The surface this binder covers is mostly helical, with nonpolar patches among charged side chains and a stretch of strand to one side. It belongs to ATP synthase subunit delta from Metamycoplasma, possibly a single domain of that protein. Every structure and binding effect described here is computed, not measured.

Target sequence: MYNINDLIYNWSFALFDLANDEGILKELTADVVKVIKVLKRNKRYLEILNSYNVDLDVKFQKIDEAFSGNNIHLINFIKLAAKAAVAKFLIQILVRFVEISNQKLNVKYGTIFTTIALDEVKVKEFESKISKKLNAKVILKNEIDPSLIAGIKIKIDDYVVENSISGYLNELKKSVIKK

Starting binder, a 72-residue minibinder: MSLSDLRQNKRIIRALLSYLFPSPPGADLGDNLSPEERARAEAILAQVRRDMREAFGESEAELREAYFDALR

Co-folded model of the target and the binder:
Amino acid sequence: MYNINDLIYNWSFALFDLANDEGILKELTADVVKVIKVLKRNKRYLEILNSYNVDLDVKFQKIDEAFSGNNIHLINFIKLAAKAAVAKFLIQILVRFVEISNQKLNVKYGTIFTTIALDEVKVKEFESKISKKLNAKVILKNEIDPSLIAGIKIKIDDYVVENSISGYLNELKKSVIKK
Amino acid sequence: MSLSDLRQNKRIIRALLSYLFPSPPGADLGDNLSPEERARAEAILAQVRRDMREAFGESEAELREAYFDALR
């Protein structure tokens, strides 16, 4: 019996492997993120791509029309997904590709929760310090959480910290001193 | 090669991605859809084209937000 999670991983990894071999991983990931956004707004498009009532050559032409401007490998990937009748999983496949790509590129997206909005300078300071702590490129979005009792909460994957802003920055500084 | 192999074998999928899939020019949705189904499908297809064009015109800040949104 086939596991849907294995299907999603195998398709996403195949795209990753191609993108990595061709040296276009970063650029292709940006294209994929845009496609995810469009598909999430237009989920019924995937029903058209998965429909047996639409000939495959028509599907290919409509894919070319919709996604012209994207990298040709992404366009071919979408066509292959339609041909294999897995277009209904395309959003999940592409999201998993972005996750795999971020792991390879050592990029981590996270949230810094505060009671008062941080300016961009402070956000970049947190990104820099946490990047050194985690040995990764950390990109943060500030969100306001009025329920916080004090300071900040930072969440990046399983890495979670609650502390005062000044105390947390000092703790990050200590952990990356030397070398 | 079975459909199961294509759907789940990453090495087969990867190999097939090395080929281009050309499309014929000027294809329409054909006669397998009712006129109402065809009209709805054409509207969806047109909306995706517009949304994709908009996405390519978006700023770097909007792309950054799309990364966060994709991972949610």

Substitutions are always in the binder. Each round is compared with the baseline, the best design so far.

Problem. What does p.Phe56Met, in the binder's second helix, do to the starting design?

Solution. It is computed to be favorable and becomes the baseline. Phenylalanine rests against target Lys34, Gly69 and Asn70, whereas methionine only brushes them and Asp31. This polar site may be a poor home for an aromatic ring.

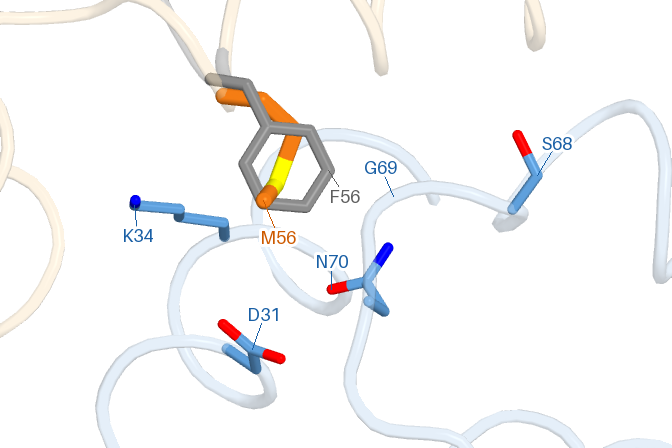
Close-up of p.Phe56Met near target Lys34, Gly69 and Asn70, with the old side chain gray, the new one orange and target residues blue. Each close-up shows one of several predicted models, with close polar atoms joined by dashes; the text goes by what most predictions agree on, which may be fewer bonds.

Problem. How do p.Leu6Val, p.Arg49His and p.Ala66Gln, one in each helix, fare together?

Solution. The design ranks lower and is dropped. Position 6 shifts from target Ala84 to Trp11, and Gln66 settles against target Lys37. His49 trades a salt bridge with target Glu65 for a hydrogen bond to its backbone. This round cannot apportion the loss.

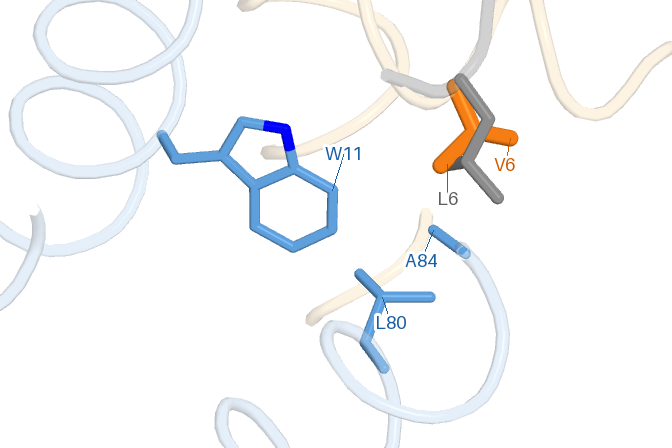
Position 6 in p.Leu6Val, with target Trp11, Leu80 and Ala84.

Problem. What follows from p.Gln8Leu in the first helix, p.Asn32His in the long loop and p.Ala70Trp in the third helix?

Solution. Predicted binding is greatly reduced. Leu8 adds contact with target Tyr2 and Leu7, and His32 stays against target Asn53. Where alanine meets target Ile36, tryptophan also reaches Val33, Lys40 and Val95. Its bulk may displace the helix, since binder Arg64 and Tyr67 lose hydrogen bonds to the target backbone.

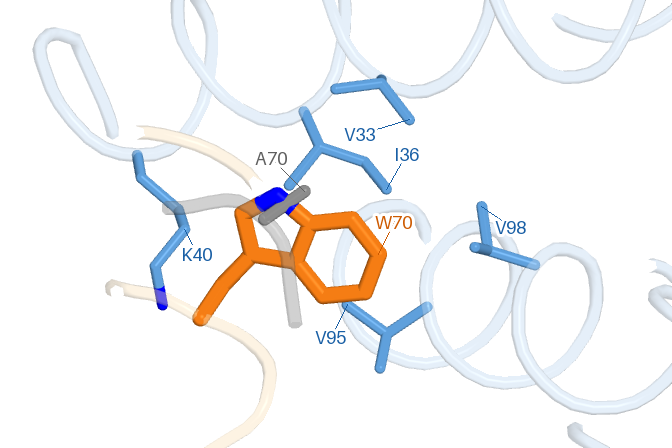
Target Val33, Ile36, Lys40 and Val95 around p.Ala70Trp.

Problem. What is the effect of p.Asp51Glu in the second helix?

Solution. Predicted binding is essentially unchanged, so aspartate stays. Both acids lie against target Val38 and hydrogen-bond to Asn42, suggesting that either length serves.

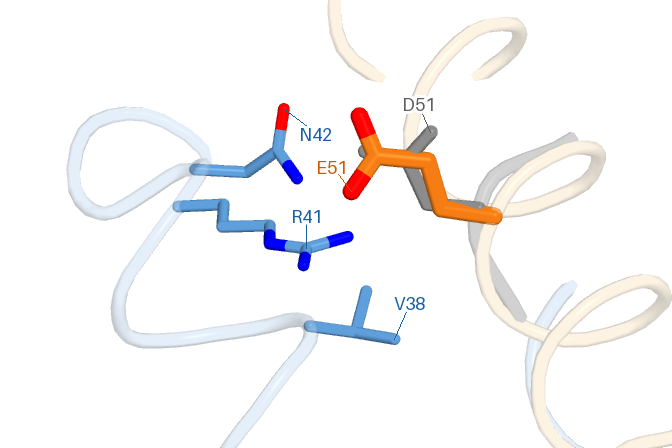
The substitution p.Asp51Glu beside target Val38, Arg41 and Asn42.

Problem. How do the helical substitutions p.Leu6Gly, p.Met56Asn and p.Ala66Asp compare with the baseline?

Solution. The design is predicted to bind more tightly, and all three carry forward. Gly6 gives up target Ala84 but makes a backbone hydrogen bond to Asn10. Asn56 replaces methionine's glancing contacts with a hydrogen bond to target Asn70. Asp66, unlike the loosely touching alanine, lies against target Val33 and forms a salt bridge with Lys37. Better polar pairing may explain the gain, but no substitution is isolated.

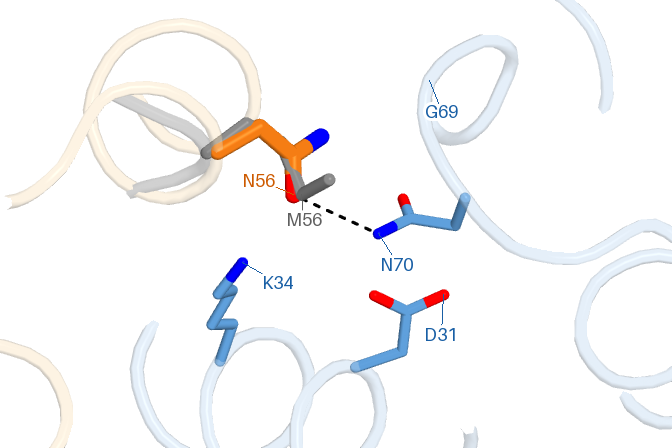
A view of p.Met56Asn with target Asp31, Lys34, Gly69 and Asn70.

Problem. What comes of p.Ser4Val and p.Pro24Leu, both in loops, with p.Asp66Ala in the third helix?

Solution. The design ranks about level and is not adopted. Val4 gains contact with target Ala84, while Leu24 loses most of proline's hold on target Asp57, Phe60 and Gln61. Ala66 forfeits the salt bridge to target Lys37, so either that bridge matters little or other changes compensate.

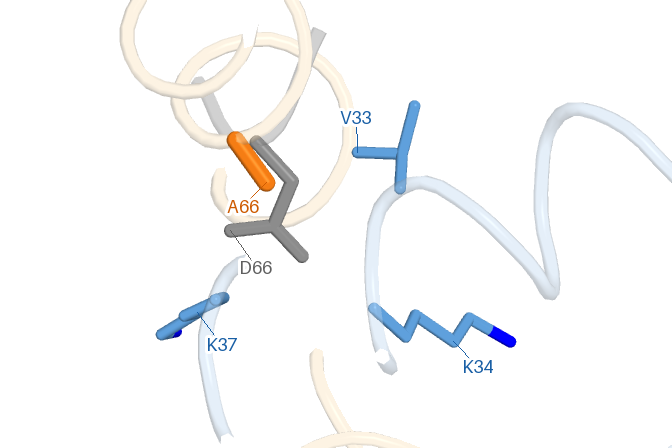
The site of p.Asp66Ala, showing target Val33, Lys34 and Lys37.

Problem. Does p.Arg64Glu, a charge reversal in the third helix, matter?

Solution. It is computed to be about neutral, and arginine remains. Arginine pairs with target Glu127 and hydrogen-bonds to the Leu140 backbone, whereas glutamate merely grazes Ile139. Those polar links appear dispensable.

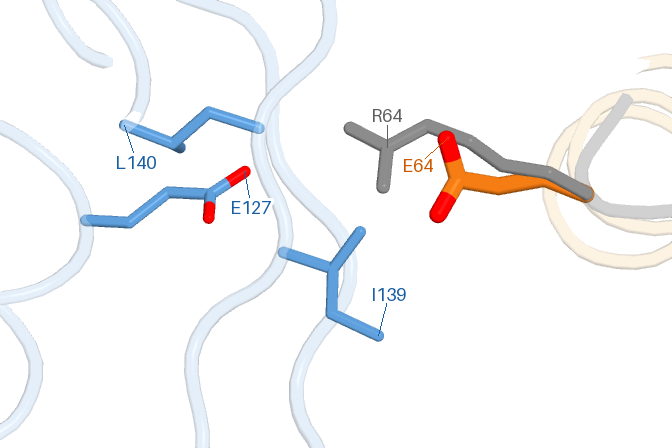
Target Glu127, Ile139 and Leu140 near p.Arg64Glu.

Problem. What happens with p.Leu17Ile in the first helix and the loop substitutions p.Ala27His and p.Glu58Tyr?

Solution. The design ranks far lower and is discarded. Ile17 keeps target Ala14, Leu18 and Phe77 but exchanges Leu80 for Leu15 and His73. His27 adds a backbone hydrogen bond to target Gln61, and Tyr58 loses the salt bridge to target Lys37. Isoleucine's branching near the backbone may disturb the nonpolar fit, though the lost charge pair could also contribute.

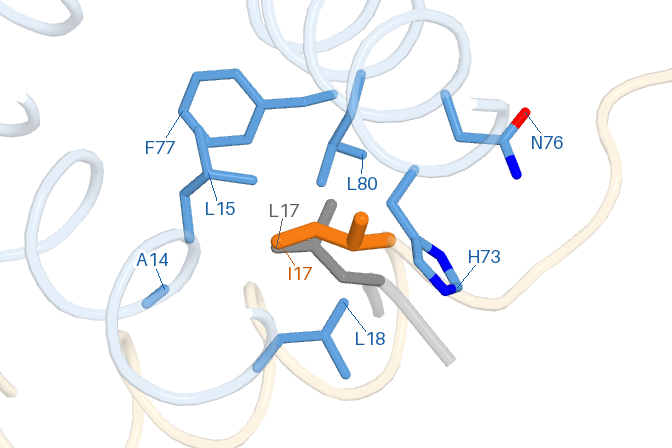
Position 17 in p.Leu17Ile, among target Ala14, Leu15, Leu18, His73, Phe77 and Leu80.

Problem. How do p.Tyr19Leu and p.Phe21Val in the long loop fare alongside p.Ala55Trp in the second helix?

Solution. They are computed to be strongly unfavorable. Leu19 loses a backbone hydrogen bond to target Asn76 and finds no lasting partner. Phe21 spans target Phe60, Asn76, Lys79, Leu80 and Lys83, but valine scarcely reaches Lys79. Trp55 shifts from target Lys34 to Lys37, Val38 and Arg41. A loosened loop is a plausible cause, although the bulky tryptophan may share the blame.

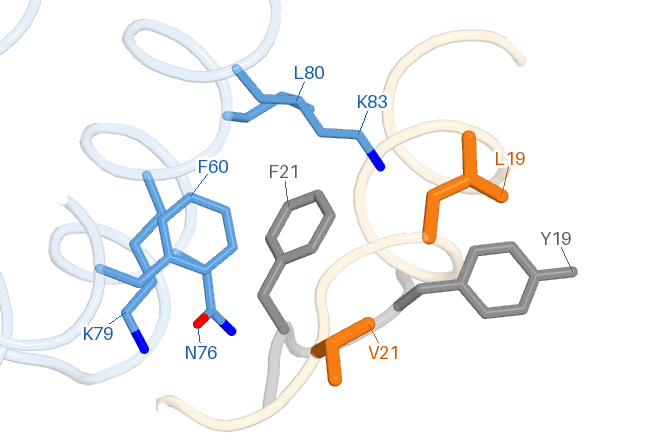
The substitutions p.Phe21Val and p.Tyr19Leu, with target Phe60, Asn76, Lys79 and Leu80.

Problem. What does p.Pro25Gly do in the long loop?

Solution. Predicted binding hardly moves, and proline stays. Either residue only skims target Gln61, and proline's rigidity seems unnecessary here.

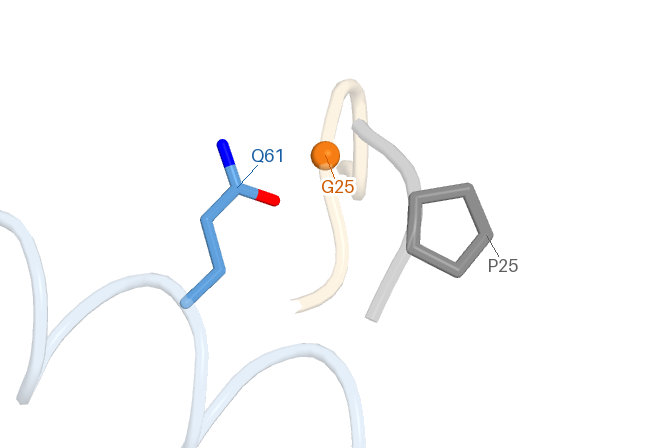
Target Gln61 next to p.Pro25Gly.

Problem. What results from p.Ser23Asp and p.Ala27Leu in the long loop, with p.Leu71Val in the third helix?

Solution. The design is predicted to bind more weakly. Ser23 hydrogen-bonds to target Asp64; aspartate instead brings a like charge close to it, while gaining a salt bridge with Lys79. Leu27 adds target Asp57 to its Val58 contact, and Val71 adds target Glu99 to Val98. Repulsion between the acids is a possible cause.

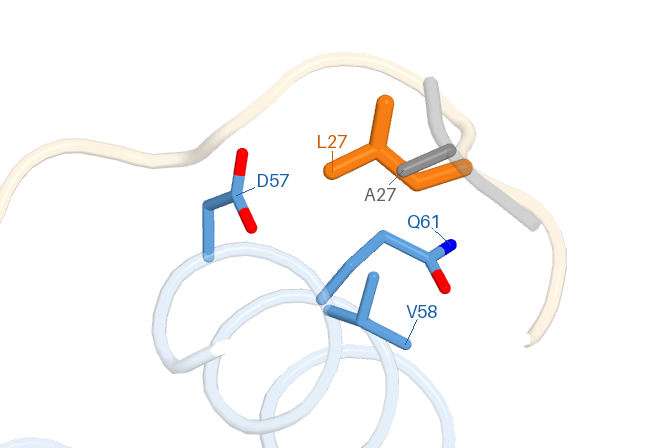
A view of p.Ala27Leu with target Asp57, Val58 and Gln61.

Problem. How does p.Tyr67Glu, in the third helix, affect the design?

Solution. Predicted binding is reduced, so tyrosine is retained. It lies against target Thr29, Ala30, Val33 and Tyr109 and hydrogen-bonds to the Ala30 backbone. Glutamate keeps only Val33 and Tyr109, probably covering less of this largely nonpolar patch while placing a charge against it.

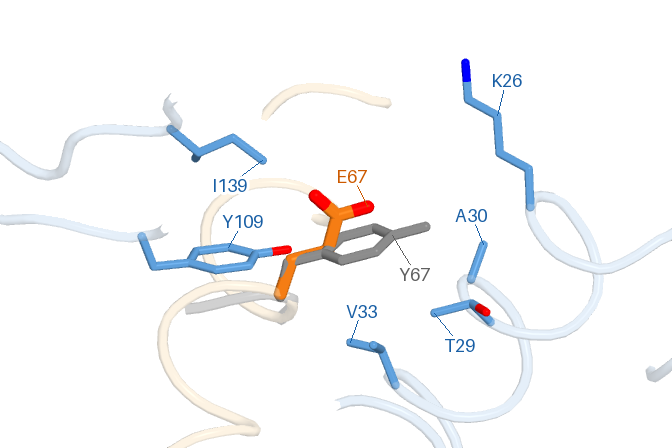
Target Thr29, Ala30, Val33 and Tyr109 around p.Tyr67Glu.

Problem. What is the outcome of p.Phe21Leu in the long loop?

Solution. The design ranks higher and becomes the baseline. Leucine keeps target Phe60, Lys79 and Leu80 and the backbone hydrogen bond to Asn76, but no longer reaches Lys83. Binder Ser23 gains a hydrogen bond to target Lys79. Leucine may let the loop settle better than phenylalanine does while still filling a site that valine hardly reaches.

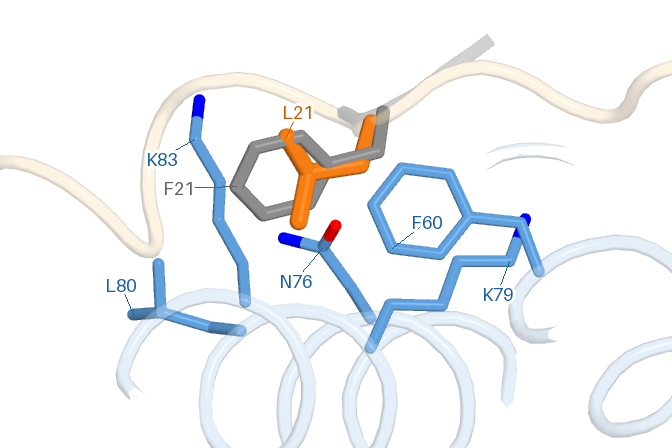
The site of p.Phe21Leu, showing target Phe60, Asn76, Lys79, Leu80 and Lys83.

Problem. What changes with p.Phe68Met in the third helix?

Solution. Predicted binding is about the same, and phenylalanine stays. Methionine covers the same target strand residues, Tyr109, Ile139, Leu140 and Lys141, so a sizeable nonpolar side chain seems sufficient without a ring.

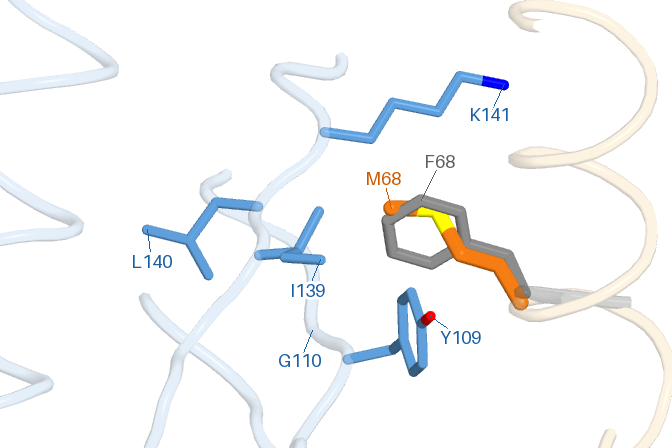
Position 68 in p.Phe68Met, beside target Tyr109, Ile139, Leu140 and Lys141.

Problem. How does p.Arg49His, in the second helix, behave alone?

Solution. It is computed to be roughly neutral and is not kept. The salt bridge to target Glu65 again gives way to a hydrogen bond with its backbone. The earlier loss therefore more likely involves p.Leu6Val or p.Ala66Gln, although the baseline has since changed.

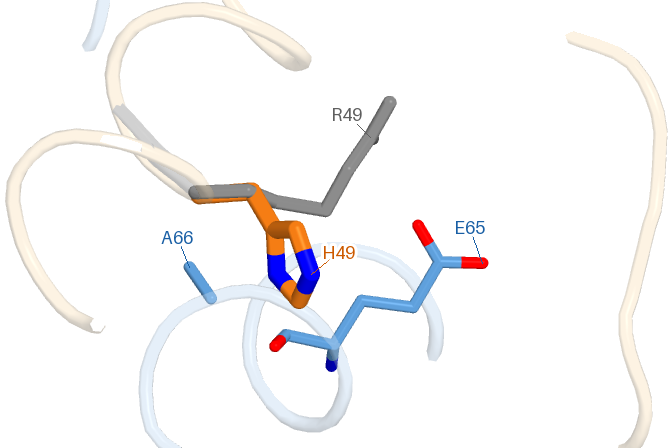
Target Glu65 and Ala66 near p.Arg49His.

Problem. What follows from p.Leu21Phe and p.Ser23Asp in the long loop, with p.Phe68Val in the third helix?

Solution. The combination is computed to be unfavorable. Phe21 regains target Lys83 but undoes a favorable substitution. Asp23 loses serine's hydrogen bonds to target Asp64 and Lys79 and again sits near that acid. Val68 touches target Gly110 but relinquishes Ile139 and Leu140. Each could contribute.

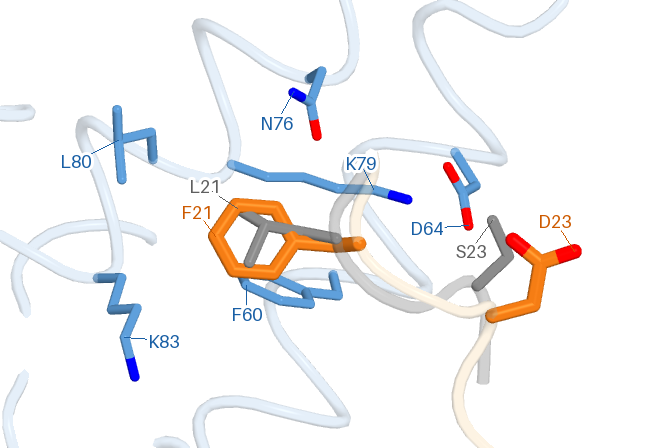
The substitutions p.Leu21Phe and p.Ser23Asp, with target Phe60, Asp64, Lys79 and Leu80.

The best design carries p.Leu6Gly, p.Phe21Leu, p.Phe56Asn and p.Ala66Asp. It ranks far higher than the start, and its interface is predicted with confidence.

Final sequence: MSLSDGRQNKRIIRALLSYLLPSPPGADLGDNLSPEERARAEAILAQVRRDMREANGESEAELREDYFDALR

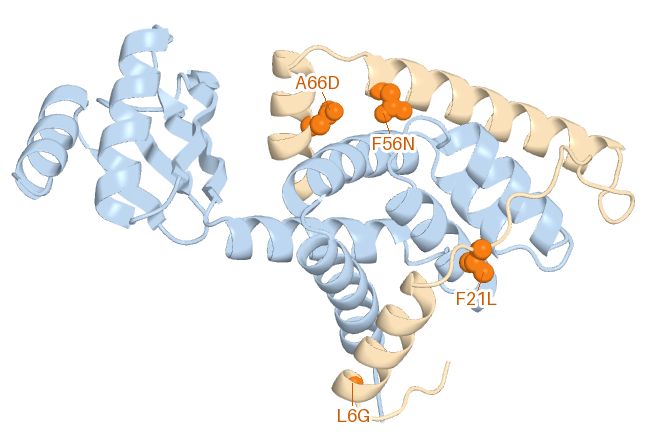
The final complex, with the target pale blue, the binder pale orange and side chains that differ from the start as orange spheres.

The predictions favor nonpolar anchors of fitting size. Binder position 21 prefers leucine to phenylalanine against target Phe60 and Leu80, position 67 prefers tyrosine to glutamate over target Ala30 and Val33, and position 68 accepts phenylalanine or methionine on the strands. Binder Leu17 also sits in a nonpolar patch, as do Ile44, Leu45 and Met52, which are never varied.

At polar sites, the favored design has Asn56 beside target Asn70, Ser23 between target Asp64 and Lys79, and an acid at 51 by target Asn42. Binder positions 25, 49 and 64 tolerate the replacements tried. The predictions argue against phenylalanine at 56 and glutamate at 67. More tentatively, since these appear only in combinations, they discourage aspartate at 23, isoleucine at 17, valine at 21 or 68, and tryptophan at 55 or 70.